The target is the lipocalin-like domain-containing protein from Owenweeksia hongkongensis.

Target sequence: MGKYFLSIFLLITGNSIIAQVDIELLHKRWTQAFLNDSNAVVPIGLTRGGLDHIIFSEDGELTFEGAPMCGIGLNYYGDWALNSKDSILTLRYTSKQDIFSGESQIDETEVYKIEKLSPTNLILSELNSKDPRRLSWLYESK

Starting nanobody, numbered sequentially along the chain: QVQLQESGGGLVQAGGSLRLSCAASGSISSPVVMGWYRQAPGKQREFVAISTSTKTYYAGSVKGRFTISRDNAKNTVYLQMNSLEPEDTAVYYCNVQYRAKEYWGQGTQVTVSA

Predicted starting complex, target first:
């Protein structure tokens, strides 16, 4: 039953659910979100500390804006890369900025499989993990 | 503006070894990702190995047998393939990602006979 439905879905849509990542959809400021038990991306309610944001610029620059906390460094900067055919997103952080120490150089990379990318939803999972952590992001136009 | 040249493929018996190379030329410096993917006849393309500035990742089917390395001065990525099995038969593609763009090589055939 499930295999039969999946085959019909793939034939009907003409859009492959397994291979097409539209890079243009990434070029926004994404807001930290919650992935519920039905795998739906839902907004996190009001928090006193705010929410994380991640920005993928068209020129390949990456900004992670951490939710503000008392006296703690909040932002990371670097670049990003997308393998759109295989839905693999790589984040490279090359600097961080905090209130105490200012800007410092780092070298950190994270590699994810994109499980979903739509105009409003981004779901990532850790690559090559037996129990991958999943992250979700939401875009809400104002 | 960026071109990729793969080399090192060929025919080898099971248990043998091959080393693939991929050199990136053109206006390129410090690519975020260099990696290898493969597509066997009748199968979907799959990732084989990925090298970032700090980490390497391998598909489970090749871990322990294949080793990715890169020479940043030459913008070149290598794949050392040891203990080859007939199931490793595929076209191997180099992939480079730089400044939010992705580049693919034309592919090199690897054939492993029993």
């Amino acid at each position: 039953m499930g295999k039969y439905f999946l085959s019909i879905f793939l034939l009907i849509t003409g859009n492959s659910i397994i291979a097409q990542v539209d890079i243009e959809l990434l070029h926004k400021r994404w807001t930290q979100a919650f992935l519920n038990d039905s795998n739906a991306v839902v907004p996190i309610g009001l928090t006193r500390g705010g929410l994380d944001h991640i920005i993928f610029s068209e020129d390949g620059e990456l900004t992670f804006e951490g939710a503000p906390m008392c006296g703690i460094g909040l932002n990371y900067y670097g670049d990003w890369a997308l393998n759109s055919k295989d839905s693999i997103l790589t984040l490279r952080y090359t600097s961080k900025q905090d209130i105490f120490s200012g800007e410092s150089q780092i070298d950190e990379t994270e590699v994810y499989k994109i499980e979903k990318l739509s105009p409003t939803n981004l779901i990532l999972s850790e690559l090559n993990s037996k129990d991958p952590r999943r992250l979700s992001w939401l875009y809400e136009s104002k | 503006q960026v071109q990729l040249q793969e080399s090192g493929g060929g025919l080898v018996q099971a248990g043998g070894s091959l080393r693939l190379s991929c050199a990136a030329s053109g206006s390129i410096s410090s690519p975020v990702v260099m990696g290898w993917y493969r597509q066997a006849p009748g199968k979907q393309r799959e990732f084989v190995a990925i090298s970032t500035s700090t980490k390497t990742y391998y598909a489970g089917s090749v871990k322990g047998r294949f080793t990715i390395s890169r020479d940043n001065a030459k913008n070149t990525v290598y794949l050392q393939m040891n203990s080859l099995e007939p199931e490793d038969t595929a076209v191997y593609y180099c992939n480079v990602q730089y400044r939010a763009k992705e580049y693919w090589g034309q592919g090199t055939q690897v054939t492993v006979s029993a």

Nothing was measured in a lab: every structure and every effect described here is a computed prediction.

## Mutant 1: Ser53→Ala, Tyr58→Arg

In the binder's CDR2, Ser53 hydrogen-bonded to target Asp107, and the backbone of Tyr58 to target Asn128. Together the substitutions greatly weakened predicted binding, and the starting design remained the parent.

The model could not place the mutant reliably. Alanine lacks the hydroxyl that suits an aspartate partner, a plausible cost, although the arginine may also have contributed.

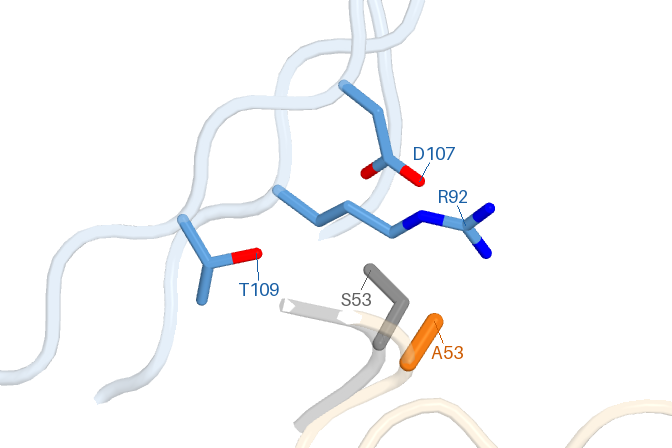
Ser53→Ala near target Arg92, Asp107 and Thr109, with the old side chain gray, the new one orange and target residues blue. Each close-up shows one of several predicted models, with close polar atoms joined by dashes; only those that persist from model to model count as bonds in the text.

## Mutant 2: Gln97→Leu

Gln97, in CDR3, lay against target Ala81, Leu82 and Asn83 and hydrogen-bonded to the Leu82 backbone. The variant was predicted to be about as good a binder as the parent, and was not kept.

Leucine touched the same three residues without the hydrogen bond. A good fit against this strand apparently mattered more than polarity.

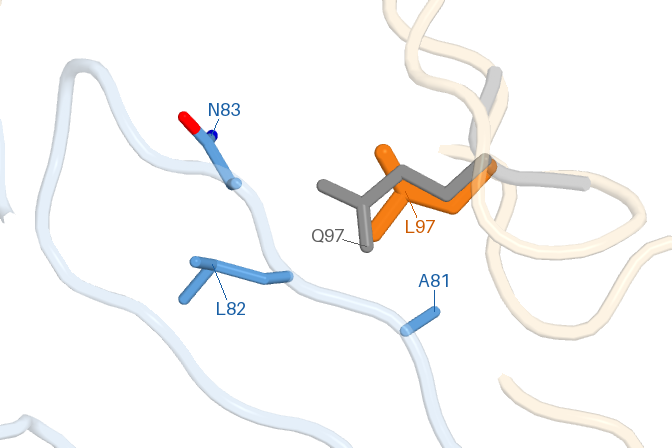
Gln97→Leu beside target Ala81, Leu82 and Asn83.

## Mutant 3: Val32→Ala, Ile50→Leu, Lys55→Asp

Val32, in CDR1, rested on target Ala81, Thr90 and Arg92. In CDR2, Ile50 touched target Ile88, and Lys55 hydrogen-bonded to the backbone of target Thr109. Following these substitutions, the modelled complex was far less stable, and the parent stayed.

No dependable pose emerged. Lost bulk at 32, altered branching at 50 or an added negative charge near the target's acidic 107–110 stretch could each have been responsible.

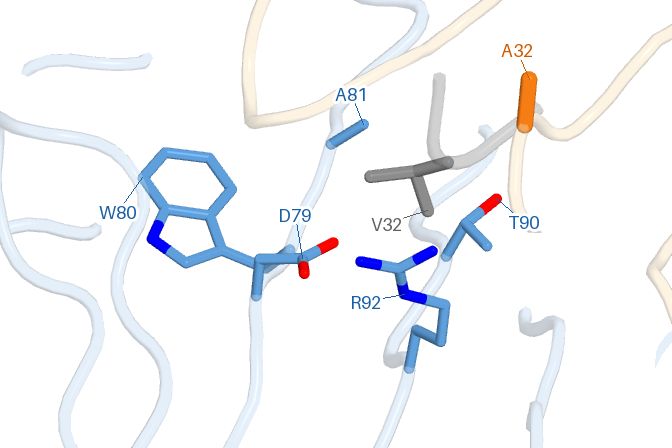
Val32→Ala with target Asp79, Trp80, Ala81, Thr90 and Arg92.

## Mutant 4: Tyr58→Phe

Binder Tyr58 reached target Asn128 through its backbone. Predicted affinity with phenylalanine was essentially unaltered, so the parent was retained.

Phe58 made no consistent target contact. Binder Gln97 also lost its hydrogen bond to target Leu82, and binder Trp104 its contact with target Lys85. These interactions, like the tyrosine hydroxyl, seemed dispensable.

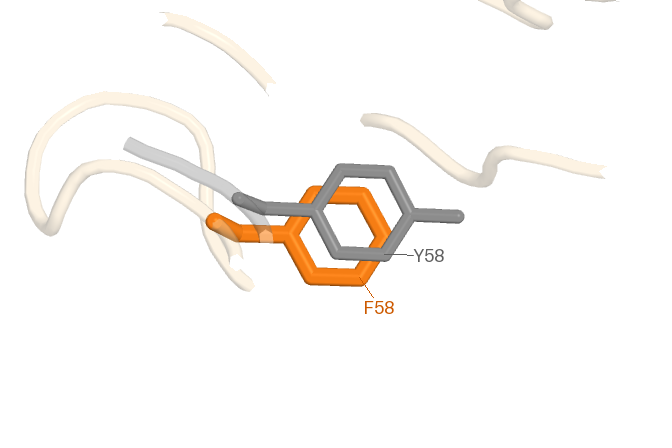
Tyr58→Phe, with no target residue close enough to be drawn.

## Mutant 5: Thr54→Gln, Tyr58→Leu

Thr54, in CDR2, sat against target Asp107 and hydrogen-bonded to target Thr109, while Tyr58 made its backbone bond to target Asn128. The pair weakened predicted binding and was discarded.

The binding pose was uncertain. Glutamine carries its polar group farther out than threonine and may have overshot a close partner, but the loss of the ring at 58 could also have mattered.

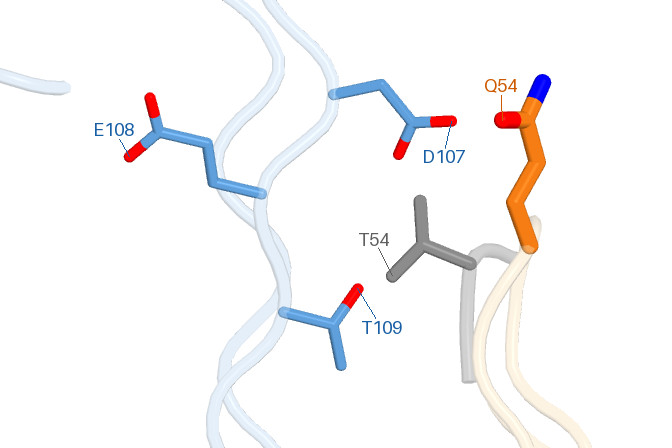
Thr54→Gln near target Asp107, Glu108 and Thr109.

## Mutant 6: Ser29→Leu, Val32→Leu, Gln97→Leu

Ser29, in CDR1, had no steady target contact. Val32 touched target Ala81, Thr90 and Arg92, and Gln97 lay along target residues 81–83. This variant was a better predicted binder than the parent and replaced it.

Leu32 kept valine's partners and also reached target Asp79 and Trp80. Leu97 held the same packing as before, Leu29 made no lasting contact, and binder Ser30 lost a backbone hydrogen bond to target Arg92. Since Gln97→Leu alone had been neutral, wider coverage by Leu32 was a likely explanation, though it was not tested separately.

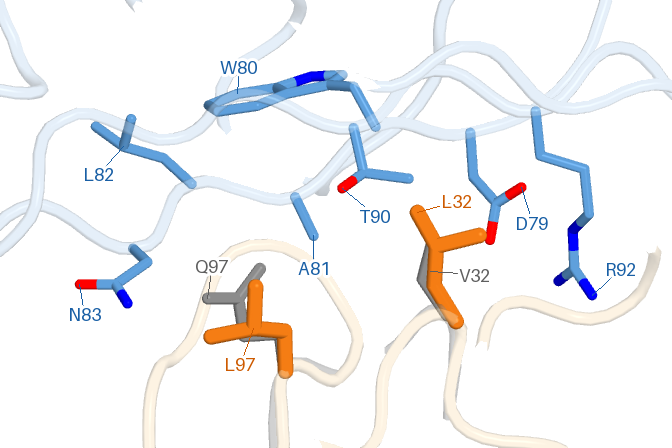
Val32→Leu and Gln97→Leu against target residues 79–83, Thr90 and Arg92.

## Mutant 7: Val33→Tyr, Tyr57→Leu

Val33, in CDR1, touched target Thr90, and Tyr57, in CDR2, covered target Val111 and Leu127. With both replaced, the computed complex was much less stable, and mutant 6 remained the parent.

There was no trustworthy pose to inspect. A large ring at 33 may have crowded the target's strand, or leucine at 57 may have covered the hydrophobic patch less well than a flat aromatic ring.

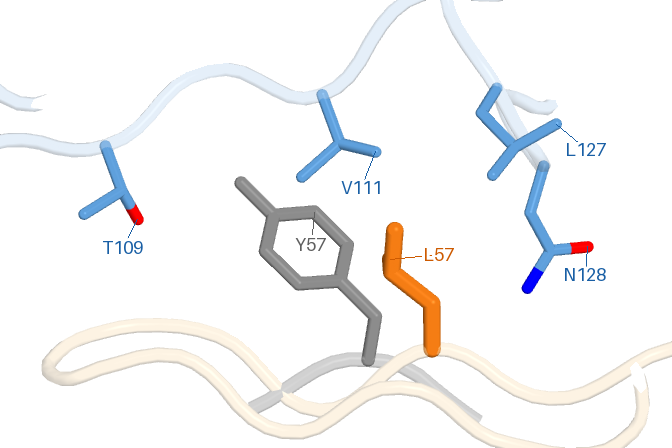
Tyr57→Leu near target Thr109, Val111, Leu127 and Asn128.

## Mutant 8: Ser53→Lys, Thr54→Asp, Leu97→Gln

Binder Ser53 and Thr54 engaged target Asp107 and Thr109 through hydrogen bonds, and Leu97 rested on target residues 81–83. Predicted affinity was severely compromised, and the mutant was dropped.

The model found no convincing pose. Glutamine had served at 97 earlier, so suspicion fell on CDR2, where two small hydroxyl residues were lost and an aspartate was placed beside the like-charged target Asp107.

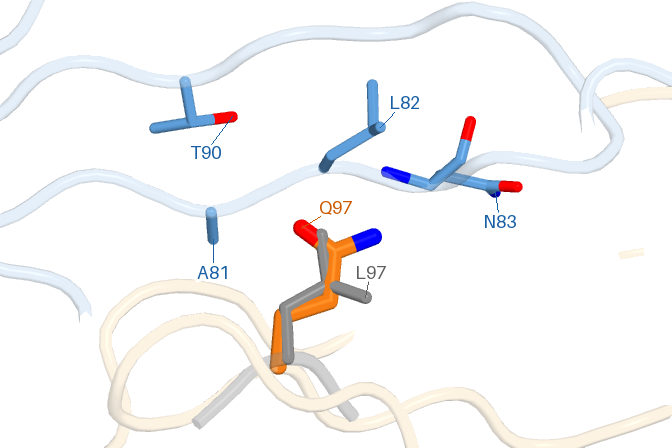
Leu97→Gln with target Ala81, Leu82, Asn83 and Thr90.

## Mutant 9: Ile28→Thr

Ile28, in CDR1, had no persistent contact with the target. Threonine here strengthened predicted binding, and this mutant became the parent.

Thr28 did not engage the target either. Instead, Arg99 in CDR3 gained contacts with target Gly60 and Glu61, including a salt bridge to the glutamate, while binder Leu32 lost touch with target Thr90. The effect was presumably indirect, perhaps a shift in the loops, but the contacts did not reveal how it arose.

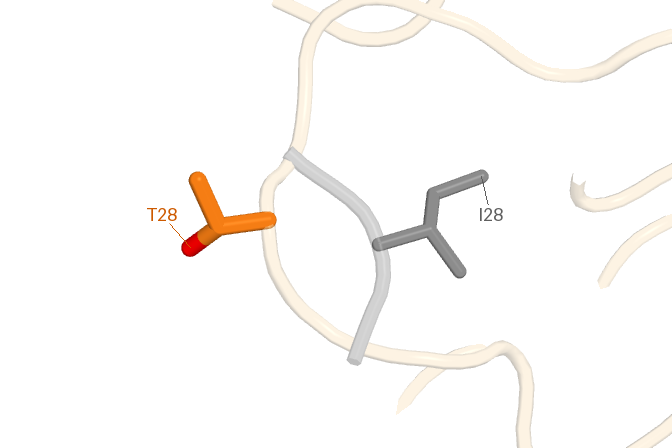
Ile28→Thr, with the old binder laid onto the new pose and no target residue close enough to be drawn.

## Mutant 10: Thr52→Ile, Leu97→Pro

Thr52, in CDR2, both touched and hydrogen-bonded to target Thr109, and Leu97 lay on target residues 81–83. The variant was predicted to be a far worse binder than the parent, which was kept.

Its position on the target was unresolved. Isoleucine retains threonine's branching but lacks its hydroxyl, and proline restricts the backbone, so either could have disrupted the fit.

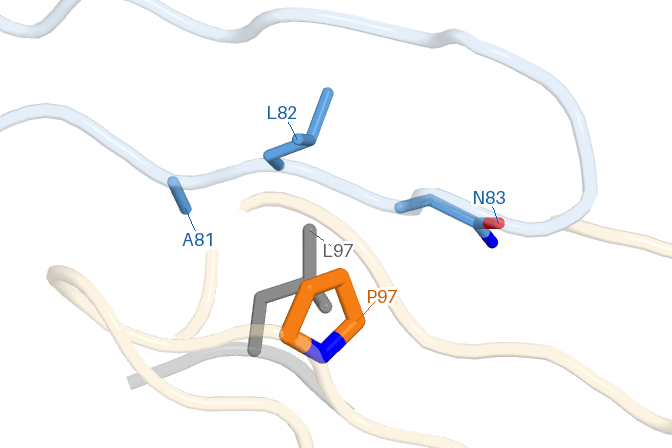
Leu97→Pro beside target Ala81, Leu82 and Asn83.

## Mutant 11: Leu97→Trp, Ala100→Arg

In CDR3, Leu97 contacted target residues 81–83, while Ala100 only grazed target Glu58, Asp59, Gly60 and Trp80. After the two substitutions, the modelled complex was far less stable, and neither was carried forward.

No reliable pose was obtained. Arginine might seem suited to the nearby acidic loop, but both substitutions added considerable bulk, possibly more than CDR3 could accommodate.

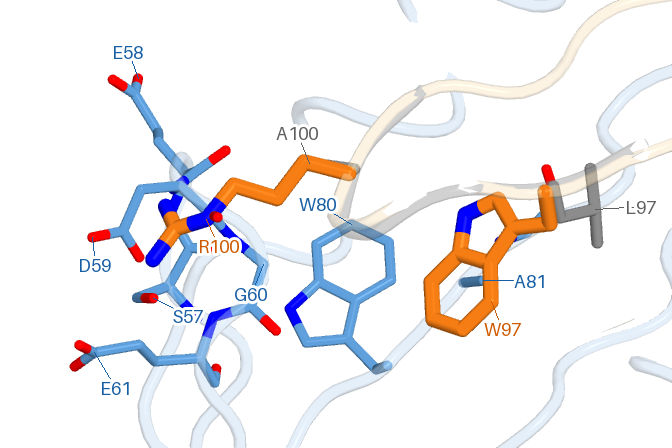
Ala100→Arg and Leu97→Trp, laid onto the parent's pose, near target residues 57–61 and 80–82.

## Mutant 12: Thr54→Ile, Leu97→Tyr

In this parent, Thr54 touched target Asp107 and hydrogen-bonded to both the side chain and backbone of target Thr109. Leu97 still faced target residues 81–83. Predicted affinity fell sharply, and mutant 9 remained the parent.

The model could not settle on a pose. Isoleucine cannot make side-chain hydrogen bonds and tyrosine may have been too large at 97, but their effects could not be separated.

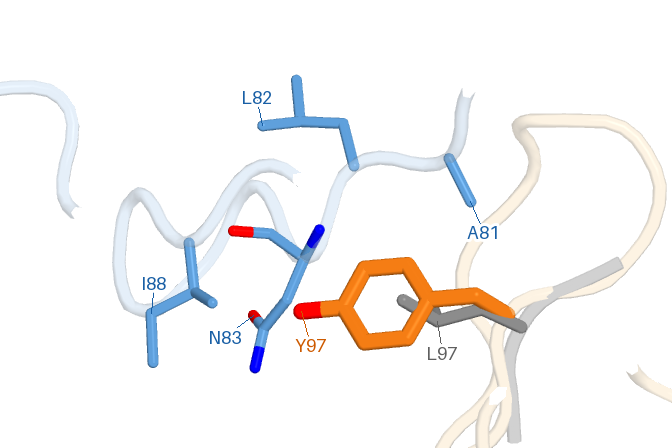
Leu97→Tyr, laid onto the parent's pose, with target Ala81, Leu82, Asn83 and Ile88.

## Mutant 13: Ile50→Thr, Thr52→Lys, Ala59→Val

Within CDR2, Ile50 rested on target Ile88, Thr52 bonded to target Thr109, and Ala59 brushed target Asn128. The combination greatly weakened predicted binding and was set aside.

Without a credible pose, the cause remained open. Threonine at 50 would offer less hydrophobic surface to the target's isoleucine, and a long lysine at 52 would be unlikely to reproduce a short-range hydroxyl bond.

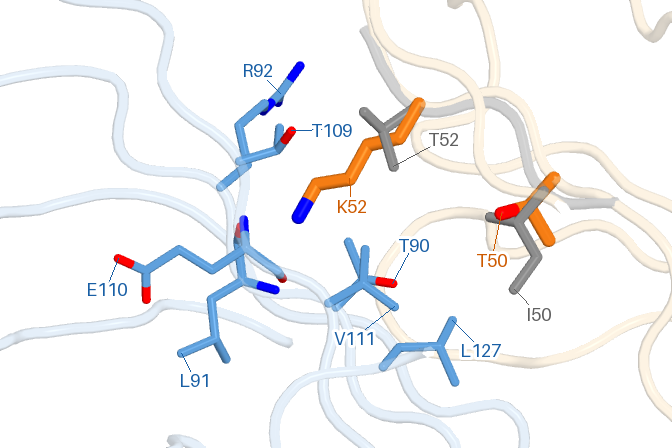
Thr52→Lys and Ile50→Thr, laid onto the parent's pose, near target residues 90–92, 109–111 and Leu127.

## Mutant 14: Val33→Ser, Tyr58→His

Binder Val33 leaned on target Thr90, and the Tyr58 backbone bonded to target Asn128. The variant was predicted to bind better than the parent and took its place.

Ser33 made only slight contact with Thr90, and His58 preserved the backbone bond. Nearby in CDR1, the backbones of Ser30 and Pro31 gained hydrogen bonds to target Arg92, and Leu32 picked up contact with target Asp79. A smaller residue at 33 may have let the loop settle closer, although a contribution from histidine could not be excluded.

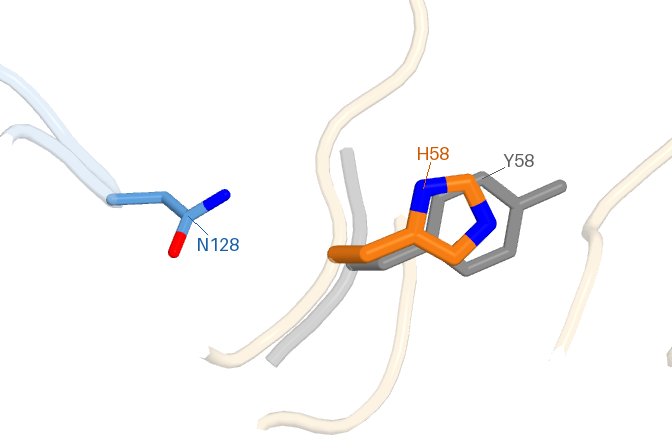
Tyr58→His beside target Asn128.

## Mutant 15: Thr52→Leu

Binder Thr52 sat against target Thr109 and shared a hydrogen bond with it. Following this single substitution, the computed complex was much less stable, and mutant 14 stayed as the parent.

Leucine yielded no dependable pose. This isolated position 52 as sensitive, in keeping with the earlier isoleucine and lysine mutants. All three residues are larger than threonine and lack its hydroxyl, so size, hydrogen bonding or both probably mattered.

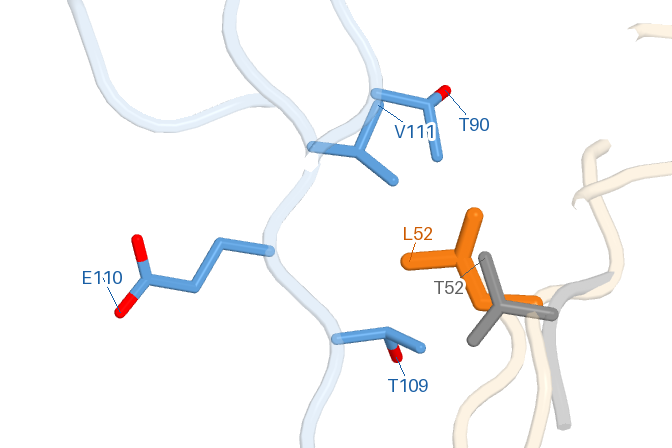
Thr52→Leu, laid onto the parent's pose, near target Thr90, Thr109, Glu110 and Val111.

## Mutant 16: Arg99→His

Binder Arg99 now formed a salt bridge with target Asp59, hydrogen-bonded to its backbone, and touched target Gly60, Glu61 and Asp79. Predicted affinity with histidine was about the same, and arginine was retained.

His99 lost the salt bridge but kept the other contacts and added a hydrogen bond to target Asp79. This acidic patch seemed to accept a hydrogen-bond donor without requiring a full positive charge.

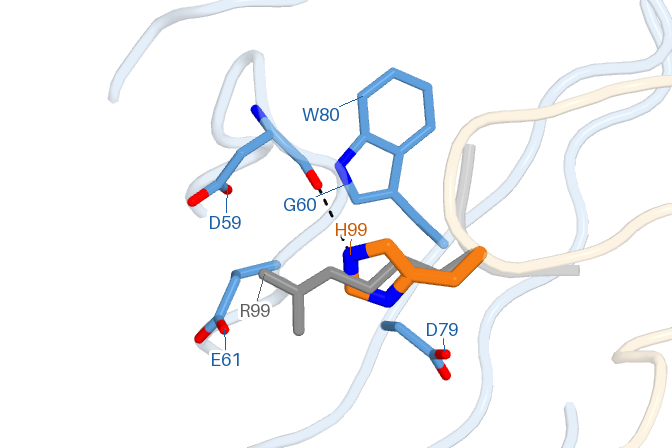
Arg99→His with target Asp59, Gly60, Glu61, Asp79 and Trp80.

## Mutant 17: Leu97→Ile

Binder Leu97 spanned target Ala81, Leu82 and Asn83. Exchanging it for its isomer greatly weakened predicted binding, so leucine stayed.

Ile97 no longer reached Leu82. Farther away, the binder lost the Pro31 bond to target Arg92, the Ile50 contact with target Ile88 and the Thr52 bond to target Thr109. Isoleucine branches next to the backbone, unlike leucine and glutamine, and may have nudged the whole binder out of position.

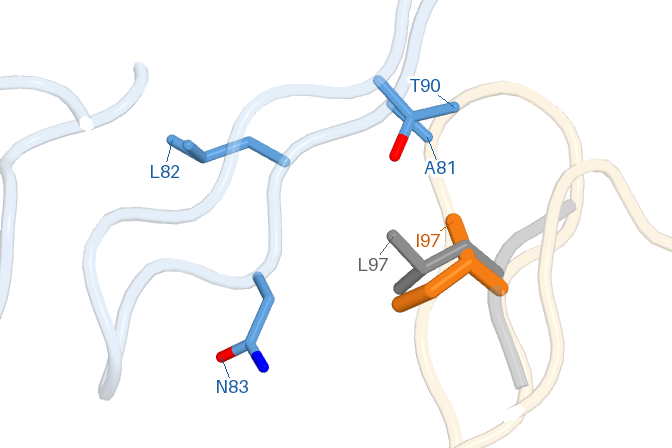
Leu97→Ile beside target Ala81, Leu82, Asn83 and Thr90.

## Mutant 18: Leu32→Val, Ser33→Val, His58→Tyr

These substitutions restored three starting residues. Leu32 had covered target Asp79, Trp80, Thr90 and Arg92, Ser33 had skimmed target Thr90, and the His58 backbone had bonded to target Asn128. The variant was a worse predicted binder than the parent and was not kept.

Val32 touched only Arg92, Val33 rested on Thr90, and Tyr58 kept the backbone bond. Binder Ser30 and Pro31 lost their bonds to Arg92, as did Thr52 its bond to target Thr109. Binder Ala100 gained contact with target Trp80, but framework Arg45 came near the like-charged target Lys85. The pattern suggested that Leu32 and Ser33 helped seat CDR1, without isolating either.

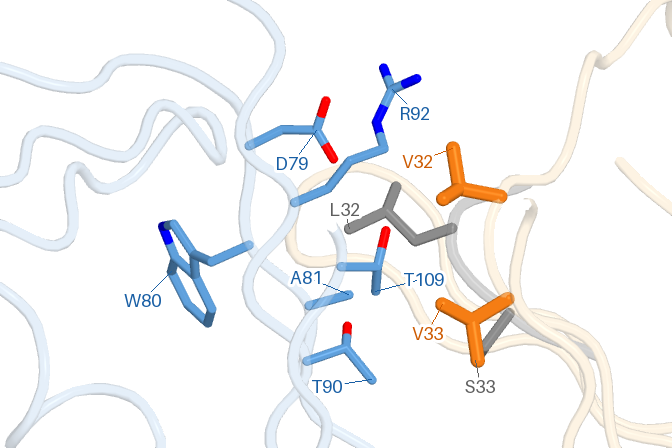
Leu32→Val and Ser33→Val near target Asp79, Trp80, Ala81, Thr90, Arg92 and Thr109.

## What the predictions favor

Mutant 14 was the best design overall, with a confidently modelled interface and far better predicted binding than the start. It carried Ile28→Thr, Ser29→Leu, Val32→Leu, Val33→Ser, Tyr58→His and Gln97→Leu.

Final sequence: QVQLQESGGGLVQAGGSLRLSCAASGSTLSPLSMGWYRQAPGKQREFVAISTSTKTYHAGSVKGRFTISRDNAKNTVYLQMNSLEPEDTAVYYCNVLYRAKEYWGQGTQVTVSA

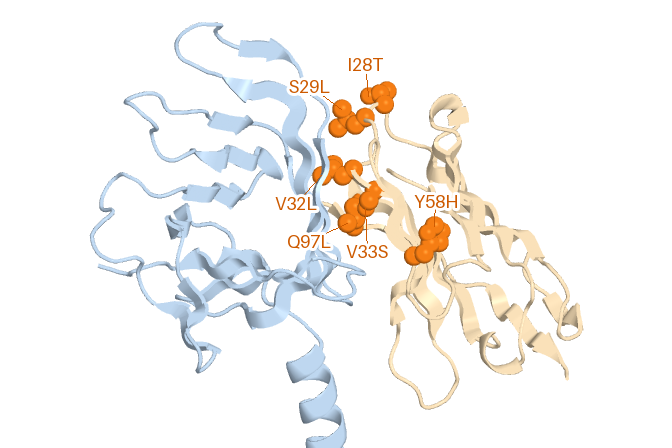
The whole final complex, with the target pale blue, the binder pale orange and side chains that differ from the start as orange spheres.

In CDR2, the predictions favored small hydroxyl residues at binder positions 52–54, facing target Asp107 and Thr109. The evidence was firmest for Thr52, since 53 and 54 changed only in combinations. Hydrophobic packing came from Ile50 on target Ile88 and Tyr57 on target Val111 and Leu127. Position 58, which bonded through its backbone, accepted tyrosine, phenylalanine or histidine.

In CDR1, they favored leucine at 32 beside a small residue at 33, with the backbone of 30 and 31 bonded to target Arg92. Threonine was preferred to isoleucine at 28, despite making no steady contact.

In CDR3, they favored leucine or glutamine at 97 against target residues 81–83, and a donor such as arginine or histidine at 99 for the acidic patch around target Asp59. Binder Tyr37, Arg45, Phe47, Glu102 and Trp104 also lined the interface, with Arg45 forming a salt bridge to target Asp86, but were never varied.

The clearest things to avoid were leucine at 52 and isoleucine at 97. Less certainly, the predictions also disfavored bulky or charged replacements at 52–54, proline or aromatic rings at 97, and large side chains at 33 and 100.